# Fitting an antibody Fv to a Dasania marina recombinase

An asparagine near the end of a helix is the landmark of this site, with a leucine and a pair of glutamates on the same helix and a strand running nearby. The target is a recombinase family protein from Dasania marina, possibly just one domain of it, and the binder is an antibody Fv.

Target sequence: MALIGFARVTSRQQDLEAQLEALNGAGCSDIITSQKTGKTDNNAEQIEALITQAQKGDTVILTKLYRLGHSAHKVLVTLKALHDKGVAVKTLDGQIDTFSDDPTQKAMAQLLVIFADLERSSAADKSASNQEKKPKKGRKNKPLDQAHYAAVKKLSAEGTSISQLSKQFYVSRSEIEKVLDA

Starting design: VH: QVQLVQSGAEVKKPGASVKVSCRASGYTGSFLDSSWVRQAPGQGLEWMGWILPRSGTTDYSQKLQGRVTMTTDTSTNTVYMELRTLQSDDTAVYYCARAMYEESGNIVRLDIEVWGQGTTVTVSS VL: DVVMTQSPLSLPVTLGQPASISCRSSQSYVSRFGYILFNWFQQGPGQSPRRLIYKVSDRASGVPDRFSGSGSGTDFTLKISRVEAEDVGVYYCMQRSGLVYTFGGGTKVEIK

Structure prediction before any mutation:
Amino acid sequence: MALIGFARVTSRQQDLEAQLEALNGAGCSDIITSQKTGKTDNNAEQIEALITQAQKGDTVILTKLYRLGHSAHKVLVTLKALHDKGVAVKTLDGQIDTFSDDPTQKAMAQLLVIFADLERSSAADKSASNQEKKPKKGRKNKPLDQAHYAAVKKLSAEGTSISQLSKQFYVSRSEIEKVLDA
Amino acid sequence: QVQLVQSGAEVKKPGASVKVSCRASGYTGSFLDSSWVRQAPGQGLEWMGWILPRSGTTDYSQKLQGRVTMTTDTSTNTVYMELRTLQSDDTAVYYCARAMYEESGNIVRLDIEVWGQGTTVTVSS
Amino acid sequence: DVVMTQSPLSLPVTLGQPASISCRSSQSYVSRFGYILFNWFQQGPGQSPRRLIYKVSDRASGVPDRFSGSGSGTDFTLKISRVEAEDVGVYYCMQRSGLVYTFGGGTKVEIK
């Protein structure tokens, strides 16, 4: 069970140091830092490191919820990823504590899950709408995600047609054939 | 090089108060925390409390609660410890210890404590 | 409340011989990144304490390699491979839990 601090600034080192002080005062043994300085922004890399390092039963501590990303979408996706791992998120401003027994905090955590699901549904709808606007270009040049190679091979061995695999995985028939001929 | 410079030795009578300063030099960044530790003659080290320099948030040892106040002046990078209602058993060397942070890549905070030279406070009738 | 117990309280040693100091903590904390915030301090006569070892086994800057720290869980050891005259003083273990320092009672090292 660890307290992991996460600090993020976009422009001022003084803001980073204030966050480090507050997280230190909260008892964080480890603090992951994320900065945007000039043209460099390592926020996505540092969020991935946070999610990877945190283990079930850990608590991630932030000064403010928006430290988890530059948009509501990214904040919600990150919260969902941590929640799904059994990792609590707590803000020092008292607004969020996702594993609290307090009824207000429980309600807030439930709302965050609902909004994370809504963001996922909205992204899916936008992808579908963009697909409909593209006239007939479809799946022709989109490569199959490597994470799906084993699933495609298994389903093909079980009798799923190349046409059905193309529909199911949103890639061209020739991309399915490439994976199966390997 | 970071140095913590404490105020000079003081002789006080029982019932008085003392205020010890601890100023950092040679460091342009910020300390994450500041603590005070004292050592009575011939005895070990006793933690007194801590202060967060920017927020002014404090926590004091139970033994000293009510008699100790810690404050900061961020413009001079200085922390203060005031001990009130002095008694003879408060005779000690008072040390400040302040922690800097050090990043190891992009992941981990490393706390480095720097200690001041000590301030001798003598309480005698 | 964390309690730190050092032994021995007094350690007379012969120059050039090894010395060993033990410290037991009533509890310890291991960070997610594998750190144990356990320190050894050295205080020479009339001197302020200086950090000798941090994170159980890492030597602070300027500390000779004859000093080594080891341990895990709640049991920790400071070793001096060959005691020198300048090693005289009192040695303290210290554990950090957040911002709170907990010190051992000290071990006085003296030359026989």
């Amino acid at each position: 069970m660890a307290l992991i601090g996460f600090a993020r600034v976009t422009s001022r080192q003084q803001d980073l140091e204030a966050q480090l002080e507050a997280l230190n005062g909260a008892g964080c043994s480890d603090i992951i830092t994320s900065q945007k300085t000039g043209k460099t922004d390592n926020n996505a890399e540092q969020i991935e490191a946070l999610i990877t390092q945190a283990q079930k039963g850990d608590t991630v501590i932030l000064t403010k919820l928006y430290r988890l990303g530059h948009s509501a979408h990214k904040v919600l996706v990150t919260l969902k990823a941590l929640h799904d791992k059994g990792v609590a998120v707590k803000t020092l401003d008292g607004q969020i504590d996702t594993f609290s027994d307090d009824p207000t905090q429980k309600a807030m955590a439930q709302l965050l899950v609902i909004f994370a699901d809504l963001e996922r549904s909205s992204a899916a709808d936008k992808s579908a709408s963009n697909q409909e606007k593209k006239p007939k270009k479809g799946r022709k040049n989109k490569p199959l995600d490597q994470a799906h190679y084993a699933a495609v091979k298994k389903l093909s061995a079980e009798g799923t047609s190349i046409s059905q695999l193309s529909k199911q995985f949103y890639v061209s028939r020739s991309e399915i054939e490439k994976v199966l001929d390997a | 090089q970071v140095q913590l410079v404490q105020s000079g030795a003081e002789v006080k009578k029982p019932g008085a108060s003392v205020k010890v300063s601890c100023r950092a030099s040679g460091y342009t960044g910020s300390f994450l925390d500041s603590s005070w530790v004292r050592q009575a003659p011939g005895q070990g080290l006793e933690w007194m409390g801590w202060i967060l320099p920017r927020s002014g948030t404090t926590d004091y040892s139970q033994k000293l609660q009510g008699r100790v106040t810690m404050t900061t002046d961020t413009s001079t990078n200085t922390v203060y410890m005031e001990l009130r209602t002095l008694q003879s058993d408060d005779t000690a060397v008072y040390y400040c210890a302040r922690a800097m942070y050090e990043e190891s890549g992009n992941i981990v905070r490393l706390d480095i404590e720097v200690w001041g030279q000590g301030t001798t406070v003598t309480v005698s009738s | 409340d964390v309690v730190m117990t050092q032994s021995p309280l007094s350690l007379p040693v012969t120059l050039g011989q090894p010395a060993s100091i033990s410290c037991r903590s009533s509890q310890s904390y291991v960070s997610r990144f594998g750190y144990i915030l356990f320190n050894w301090f050295q205080q020479g006569p009339g001197q302020s304490p200086r950090r000798l070892i941090y994170k159980v086994s890492d030597r602070a800057s300027g500390v000779p390699d004859r000093f080594s720290g080891s341990g895990s869980g709640t049991d920790f050891t400071l070793k001096i491979s060959r005691v020198e005259a300048e090693d005289v003083g009192v040695y303290y273990c210290m554990q950090r839990s957040g911002l709170v320092y907990t010190f051992g009672g000290g071990t006085k090292v003296e030359i026989k």

All structures here are computed, and every effect on binding is a model's estimate, not a measurement. Numbering runs sequentially along each chain and follows no antibody scheme. Binder residues carry a VH or VL label, and unlabelled residues belong to the target.

The asparagine is Asn24, which starts out hydrogen bonded to VH Asp33 and VH Arg109. The VH loops cover its helix, including Glu17, Leu20 and Glu21, while VL CDR-L1 lies over the strand around Asp30.

## CDR-L1 and the Asp30 strand

The first trial is VL F33Y, after which the predicted affinity for the target is lower. VL Phe33 packs against Asp30, Ile32 and Gln53, and tyrosine does the same, with no hydrogen bond for its added hydroxyl. Elsewhere, hydrogen bonds to Glu21 and Asn24 appear and VH Ser30 stops packing against Glu17. An unpartnered hydroxyl may be costly to bury, but the contacts give no clear explanation. Phenylalanine stays.

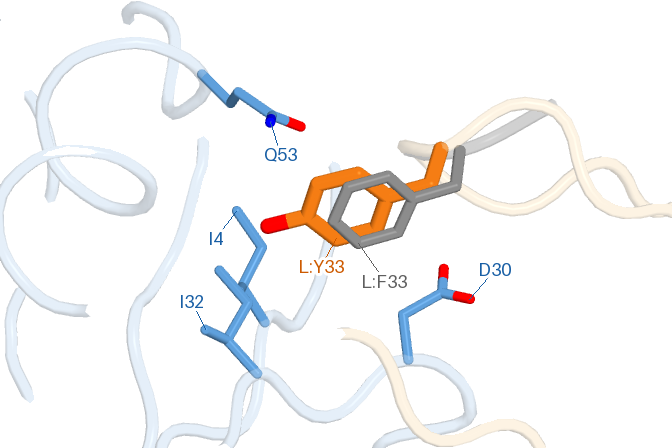
VL F33Y beside Ile4, Asp30, Ile32 and Gln53, with the old side chain in gray, the new one in orange and target residues in blue. Dashes in these pictures mark polar contacts in a single prediction; a bond that most other predictions lack is treated as absent in the text.

Next is VL Y35F, and by the model's reckoning this variant is about as good a binder as the running best. VL Tyr35 only grazes Asp30 in this pose, and phenylalanine has no lasting contact with the target. There seems to be little for the hydroxyl to contribute at this stage. The substitution is not kept.

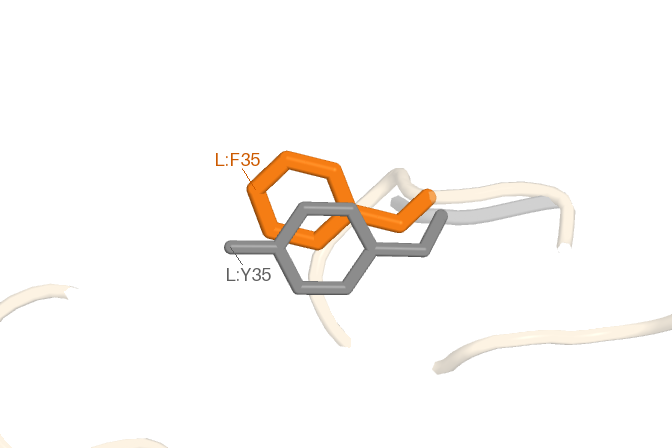
VL Y35F, with the old binder laid onto the new pose and no target residue near enough to draw.

## VH loops along the Asn24 helix

Put simply, VH S30G is predicted to make the binder stick about as tightly as before. VH Ser30, in CDR-H1, hydrogen bonds to Glu17 and rests against it. Glycine has no side chain, but its backbone forms a hydrogen bond to the same glutamate, which plausibly compensates. The running best keeps its serine.

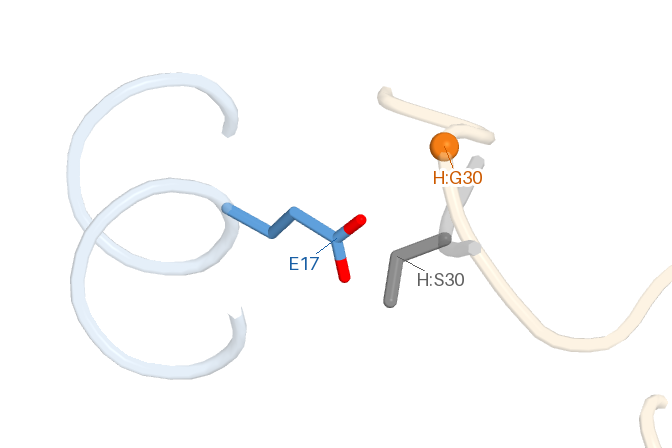
VH S30G next to Glu17.

When VH L110F is applied, contact with the target is expected to strengthen. VH Leu110, in CDR-H3, has no consistent partner on the target, whereas phenylalanine packs against Leu20, Asn24 and Ile31. The larger ring appears to reach a partly hydrophobic patch between helix and strand that leucine leaves uncovered.

The surroundings adjust too. VH Ile107 meets Ile32 and VL Arg96 hydrogen bonds to Asn24, while VH Ser30 lets go of Glu17 and VH Leu32 stops packing against Asn24. This variant becomes the running best.

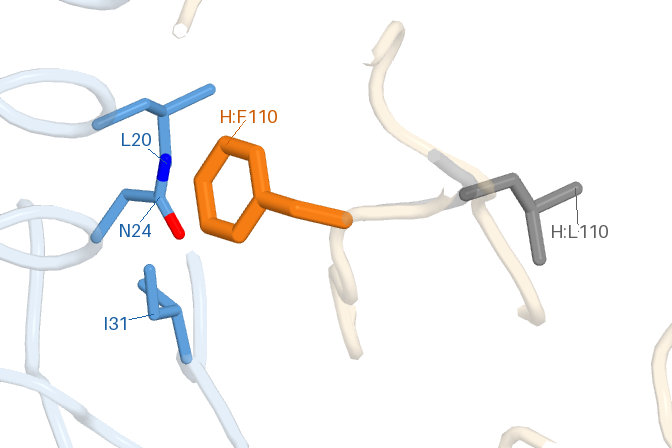
VH L110F among Leu20, Asn24 and Ile31, with the old binder laid onto the new pose.

## The acidic patch at Asp30 and Asp58

The next trial pairs VL S31K/R32A, and predicted binding worsens. VL Ser31 hydrogen bonds to Asp30, while VL Arg32 lies across Ala2, Ile4 and Gln55 and forms a salt bridge with Asp58. The new lysine finds no stable partner, despite the acidic neighborhood, and the alanine merely brushes Ala2, Ile4 and Asp30.

Arginine suits this spot because its long stem can cover nonpolar surface while its tip reaches a carboxylate. Losing it is a plausible cause, but the serine's bond goes at the same time, so the blame cannot be divided. Neither substitution is kept.

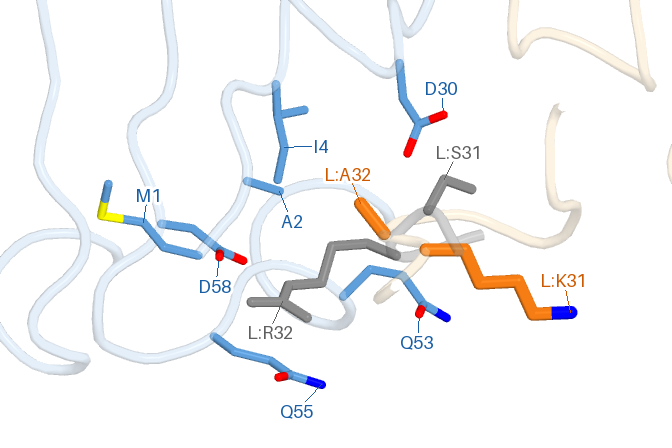
VL S31K/R32A with Met1, Ala2, Ile4, Asp30, Gln53, Gln55 and Asp58.

After VH R109T, the computed affinity is higher. In the running best, VH Arg109 has shifted from its starting contacts to a salt bridge with Asp30. Threonine gives that up and makes no sustained target contact of its own.

The gains come along the helix, where VH Tyr27 hydrogen bonds to Glu17, VH Leu32 packs against Asn24 again and VH Pro53 meets Glu21. Some packing is lost, including that of VH Phe110 against Leu20. Removing a bulky side chain may let the loops settle better, though that is an inference. A salt bridge in a model is evidently not always worth preserving. The running best now carries VH L110F/R109T.

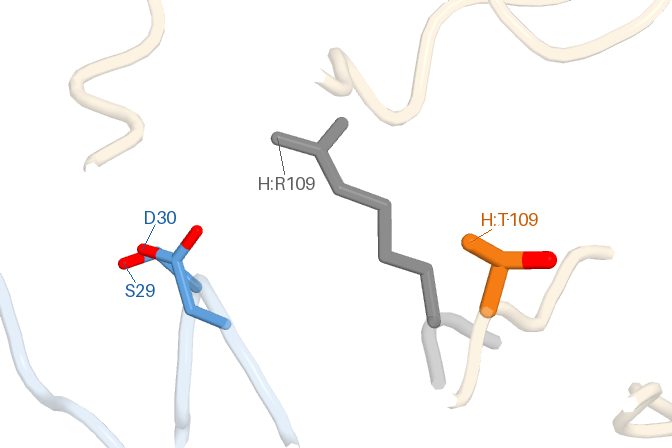
VH R109T near Ser29 and Asp30.

## CDR-H1 and CDR-H2 around Glu17 and Glu21

VH S30G comes up again on this new background, and the model rates it about as good a binder as the running best. The serine now only skims Glu17, and glycine again offers that residue a backbone hydrogen bond. VH Tyr27 loses its bond to Glu17 while VH Tyr101 gains one, so the glutamate seems content to trade partners. Serine remains.

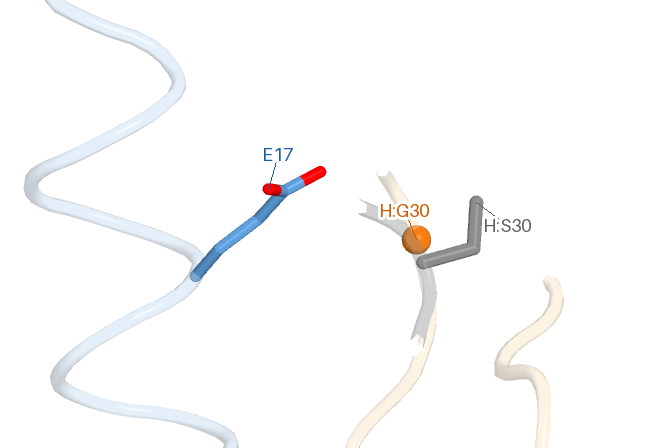
VH S30G and Glu17 on the VH L110F/R109T background.

In plain terms, VH L32S is predicted to loosen the binder's grip. VH Leu32 packs against Leu20, Glu21 and Asn24, and its backbone hydrogen bonds to Asn24. Serine has a hydrogen bond to Asn24 but none of that packing, and VH Leu52 and VH Pro53 lose contact with Gly25 and Glu21 respectively. A small polar group appears to be a poor exchange for nonpolar bulk on this helix face, and leucine is retained.

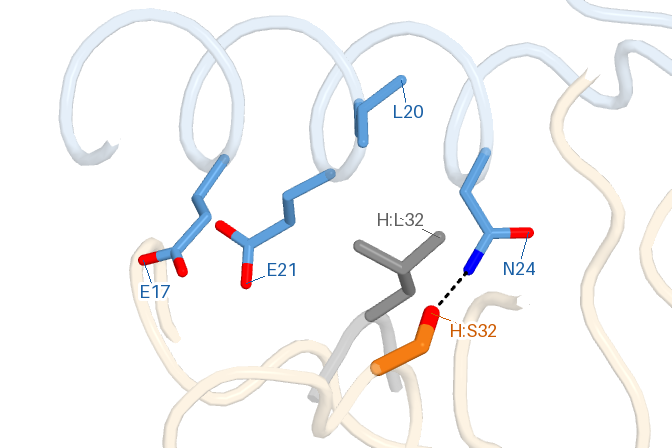
VH L32S facing Glu17, Leu20, Glu21 and Asn24.

With VH T57K/A99I applied, the modelled interaction weakens sharply. Neither position, one in CDR-H2 and one in CDR-H3, holds a contact with the target before or after. However, VH Leu32 loses both its packing and its backbone bond at Asn24, instead touching Glu17, and VH Pro53 leaves Glu21. Larger side chains may be disturbing the loops from behind, but the trial cannot say which substitution is responsible. Both are dropped.

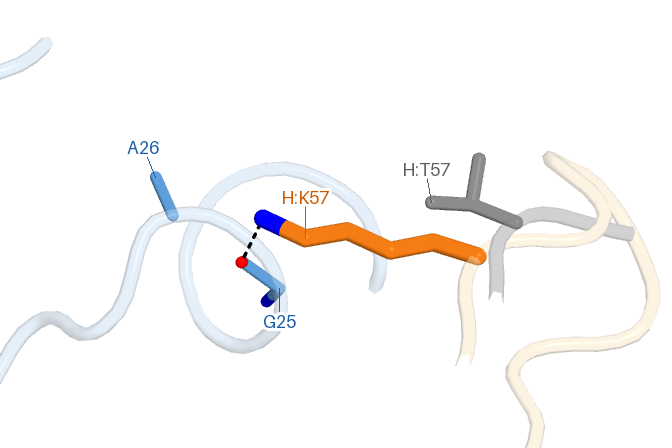
VH T57K near Gly25 and Ala26.

For VH R54H, the prediction is that binding gets much worse. VH Arg54, in CDR-H2, lies along Glu17, Ala18 and Glu21 and forms salt bridges with both glutamates. Histidine still packs against Glu21 and hydrogen bonds to it, but the salt bridges and the reach to Glu17 and Ala18 are gone.

The glutamates sit about one helical turn apart, an arrangement well suited to a long, positively charged side chain. Histidine is shorter and mostly neutral at physiological pH, which probably explains the drop. Arginine stays.

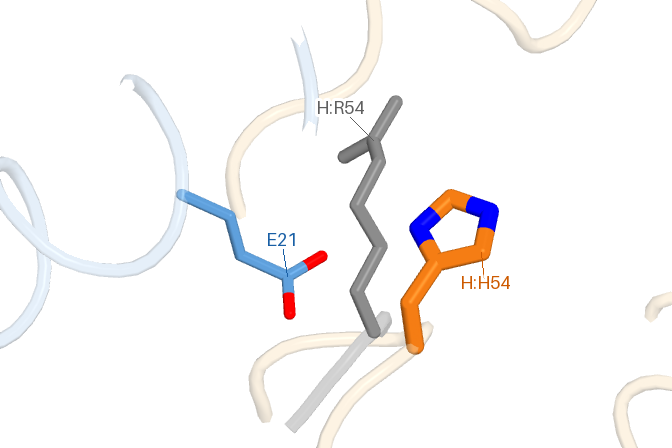
VH R54H beside Glu21, with the old binder laid onto the new pose.

## CDR-L1 at the strand edge

After VL R32L/Y35K, the predicted affinity is far lower. Leucine preserves the backbone hydrogen bond from VL Arg32 to Asp30 and the packing against Ile4 and Gln53, but loses Ala2, Gln55 and the salt bridge to Asp58. VL Tyr35 is more engaged in this running best than at the start, hydrogen bonding to the backbone of Ser29 and Ile31 and resting on Asp30. Lysine replaces none of that.

VL Tyr29 and VL Val30 also lose contacts, which suggests that the whole loop sits less well. Either substitution could contribute, and neither is carried forward.

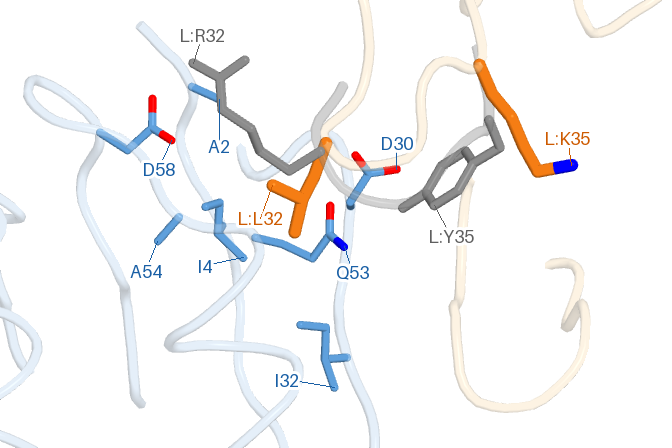
VL R32L/Y35K with Ala2, Ile4, Asp30, Ile32, Gln53, Ala54 and Asp58.

## The helix face from Gln13 to Gly25

As the model sees it, VH Y27K binds about as well as the running best. VH Tyr27, in CDR-H1, hydrogen bonds to Glu17, and lysine makes no regular contact at all. That bond therefore looks dispensable, and placing a positive charge in the vicinity of a glutamate does not guarantee a salt bridge. The tyrosine is left in place.

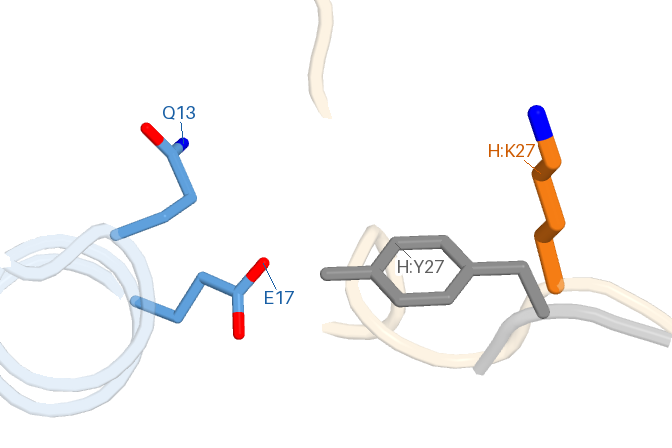
VH Y27K near Gln13 and Glu17.

VH D33E, put simply, is predicted to make the binder stick far less tightly. Aspartate and glutamate both hydrogen bond to Asn24, so the position itself looks little changed. Next door, though, VH Leu32 loses its backbone bond and packing at Asn24 and picks up Glu17. The extra methylene probably pushes CDR-H1 out of place, and new CDR-H3 contacts with Ile32 and Thr33 do not make up for it. Length appears to matter even with the charge conserved, and aspartate stays.

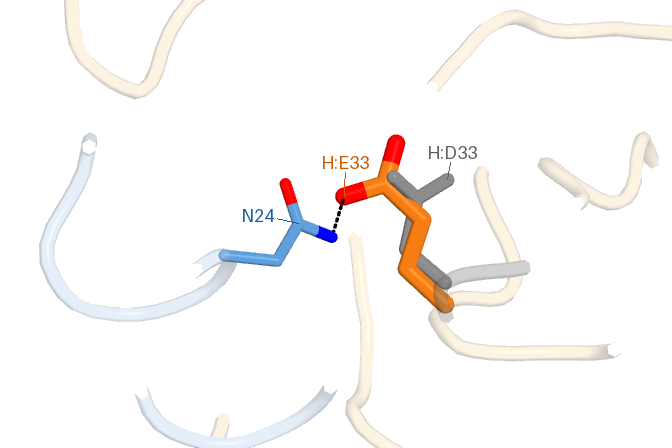
VH D33E against Asn24.

When VH L32A is introduced, the model expects contact with the target to weaken. Alanine keeps the backbone hydrogen bond to Asn24 but loses the packing against Leu20, Glu21 and Asn24, and VH Leu52 and VH Pro53 again lose contacts with the helix. Since both alanine and serine fall short, missing bulk is a better explanation than polarity alone. The running best is unchanged.

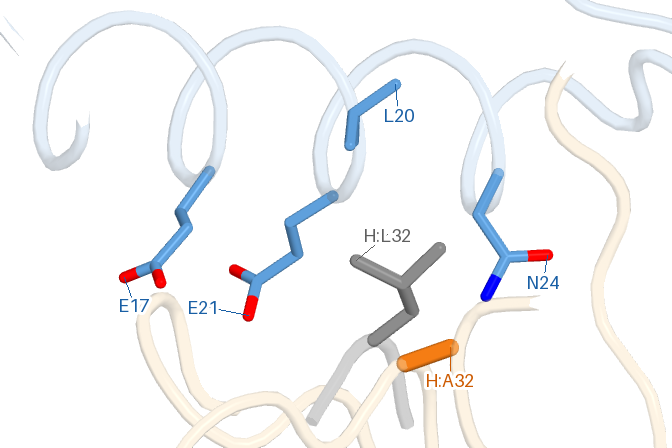
VH L32A facing Glu17, Leu20, Glu21 and Asn24.

The next substitution is VH L52N, and computed binding worsens greatly. VH Leu52, in CDR-H2, covers Glu21 and Gly25. Asparagine still touches Gly25 and adds a hydrogen bond to Asn24, but it leaves Glu21. Meanwhile VH Trp50 and VH Pro53 lose their packing, and VH Leu32 loses its backbone bond to Asn24.

A glycine in a helix leaves a flat patch that a neighboring nonpolar side chain can cover closely. Leucine seems to do that job, and a polar amide may disrupt the fit around it. The substitution is discarded.

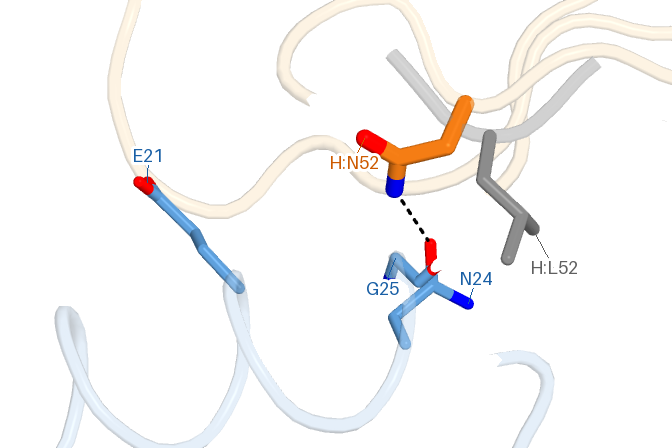
VH L52N with Glu21, Asn24 and Gly25, the old binder laid onto the new pose.

## The CDR3 loops at either end of the helix

After VH Y101L, the modelled affinity is lower. VH Tyr101, in CDR-H3, hydrogen bonds to Gln13 and packs against Glu17 and Leu20. Leucine makes only glancing contact with Leu20, and some CDR-H1 and CDR-H2 contacts fade as well. Tyrosine's combination of a broad ring and a polar tip appears to suit this mixed surface, so it stays.

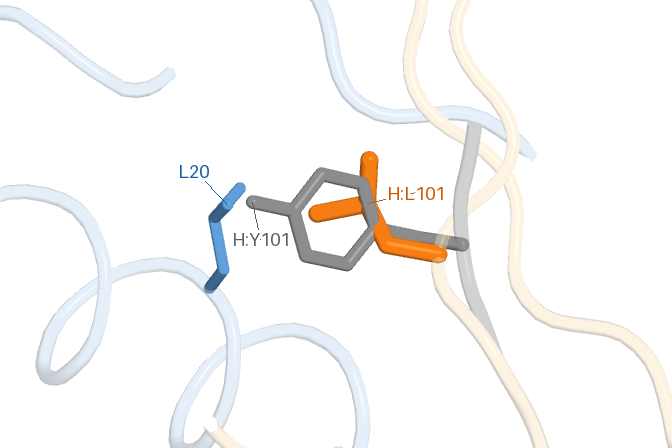
VH Y101L beside Leu20.

By the model's reckoning, the VL I36T/L99T variant is a stronger binder than the running best. VL position 36, in CDR-L1, has no settled target contact with either side chain. VL Leu99, in CDR-L3, packs against Gly25, Ala26 and Gly27, whereas threonine only lightly touches these and Asn24.

Farther away, VH Asn106 gains packing against Thr33 and a hydrogen bond to its backbone, while VH Tyr101 stops packing against Glu17. Smaller side chains might allow a better seating along the strand, but the local contacts do not explain the gain, and neither substitution can be credited alone. Both are kept.

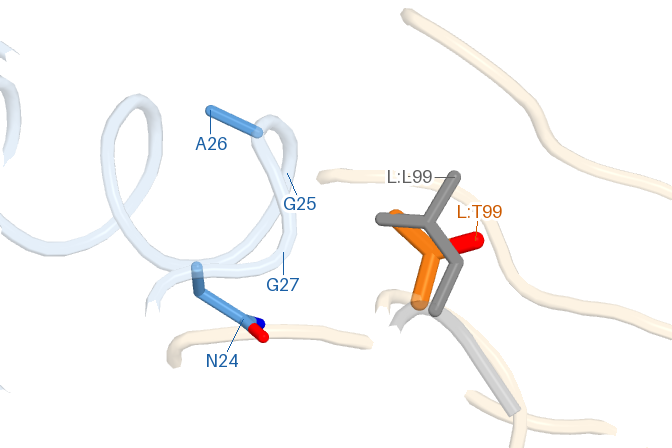
VL L99T near Asn24, Gly25, Ala26 and Gly27.

## What this target wants from a binder

The best design overall carries VH R109T/L110F and VL I36T/L99T. It is predicted to bind far better than the starting design, and the model is confident about its interface.

Final design: VH: QVQLVQSGAEVKKPGASVKVSCRASGYTGSFLDSSWVRQAPGQGLEWMGWILPRSGTTDYSQKLQGRVTMTTDTSTNTVYMELRTLQSDDTAVYYCARAMYEESGNIVTFDIEVWGQGTTVTVSS VL: DVVMTQSPLSLPVTLGQPASISCRSSQSYVSRFGYTLFNWFQQGPGQSPRRLIYKVSDRASGVPDRFSGSGSGTDFTLKISRVEAEDVGVYYCMQRSGTVYTFGGGTKVEIK

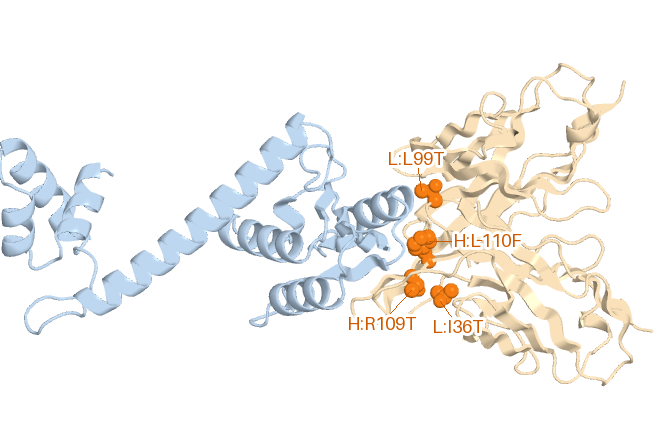
The whole final complex, with the target in pale blue, the binder in pale orange and side chains that differ from the start as orange spheres.

On the helix, the predictions favor nonpolar cover around precisely placed polar groups. That means leucine at VH 32 and VH 52, phenylalanine at VH 110 against Asn24 and Ile31, and tyrosine at VH 101 spanning Gln13 and Leu20. Asn24 is best served by the short aspartate at VH 33, and Glu17 and Glu21 by arginine at VH 54.

Along the strand, the favored design has phenylalanine at VL 33 and backbone hydrogen bonds from VH Val108 and VH Asn106 to Ile31 and Thr33. It also keeps VL Arg32 reaching Asp58, although that arginine is only ever replaced alongside another residue. Threonine is preferred to arginine at VH 109, and threonines at VL 36 and VL 99 are favored as a pair. VH 27 and VH 30 tolerate the substitutions tried.

The predictions argue against shrinking VH Leu32, making VH Leu52 polar, lengthening VH Asp33, giving up the reach and charge of VH Arg54, or enlarging VH 57 and VH 99 together. They also give no support to adding lysines just because the site is acidic. What they favor is a close fit around Asn24, with charge placed where it can reach a partner without disturbing that fit.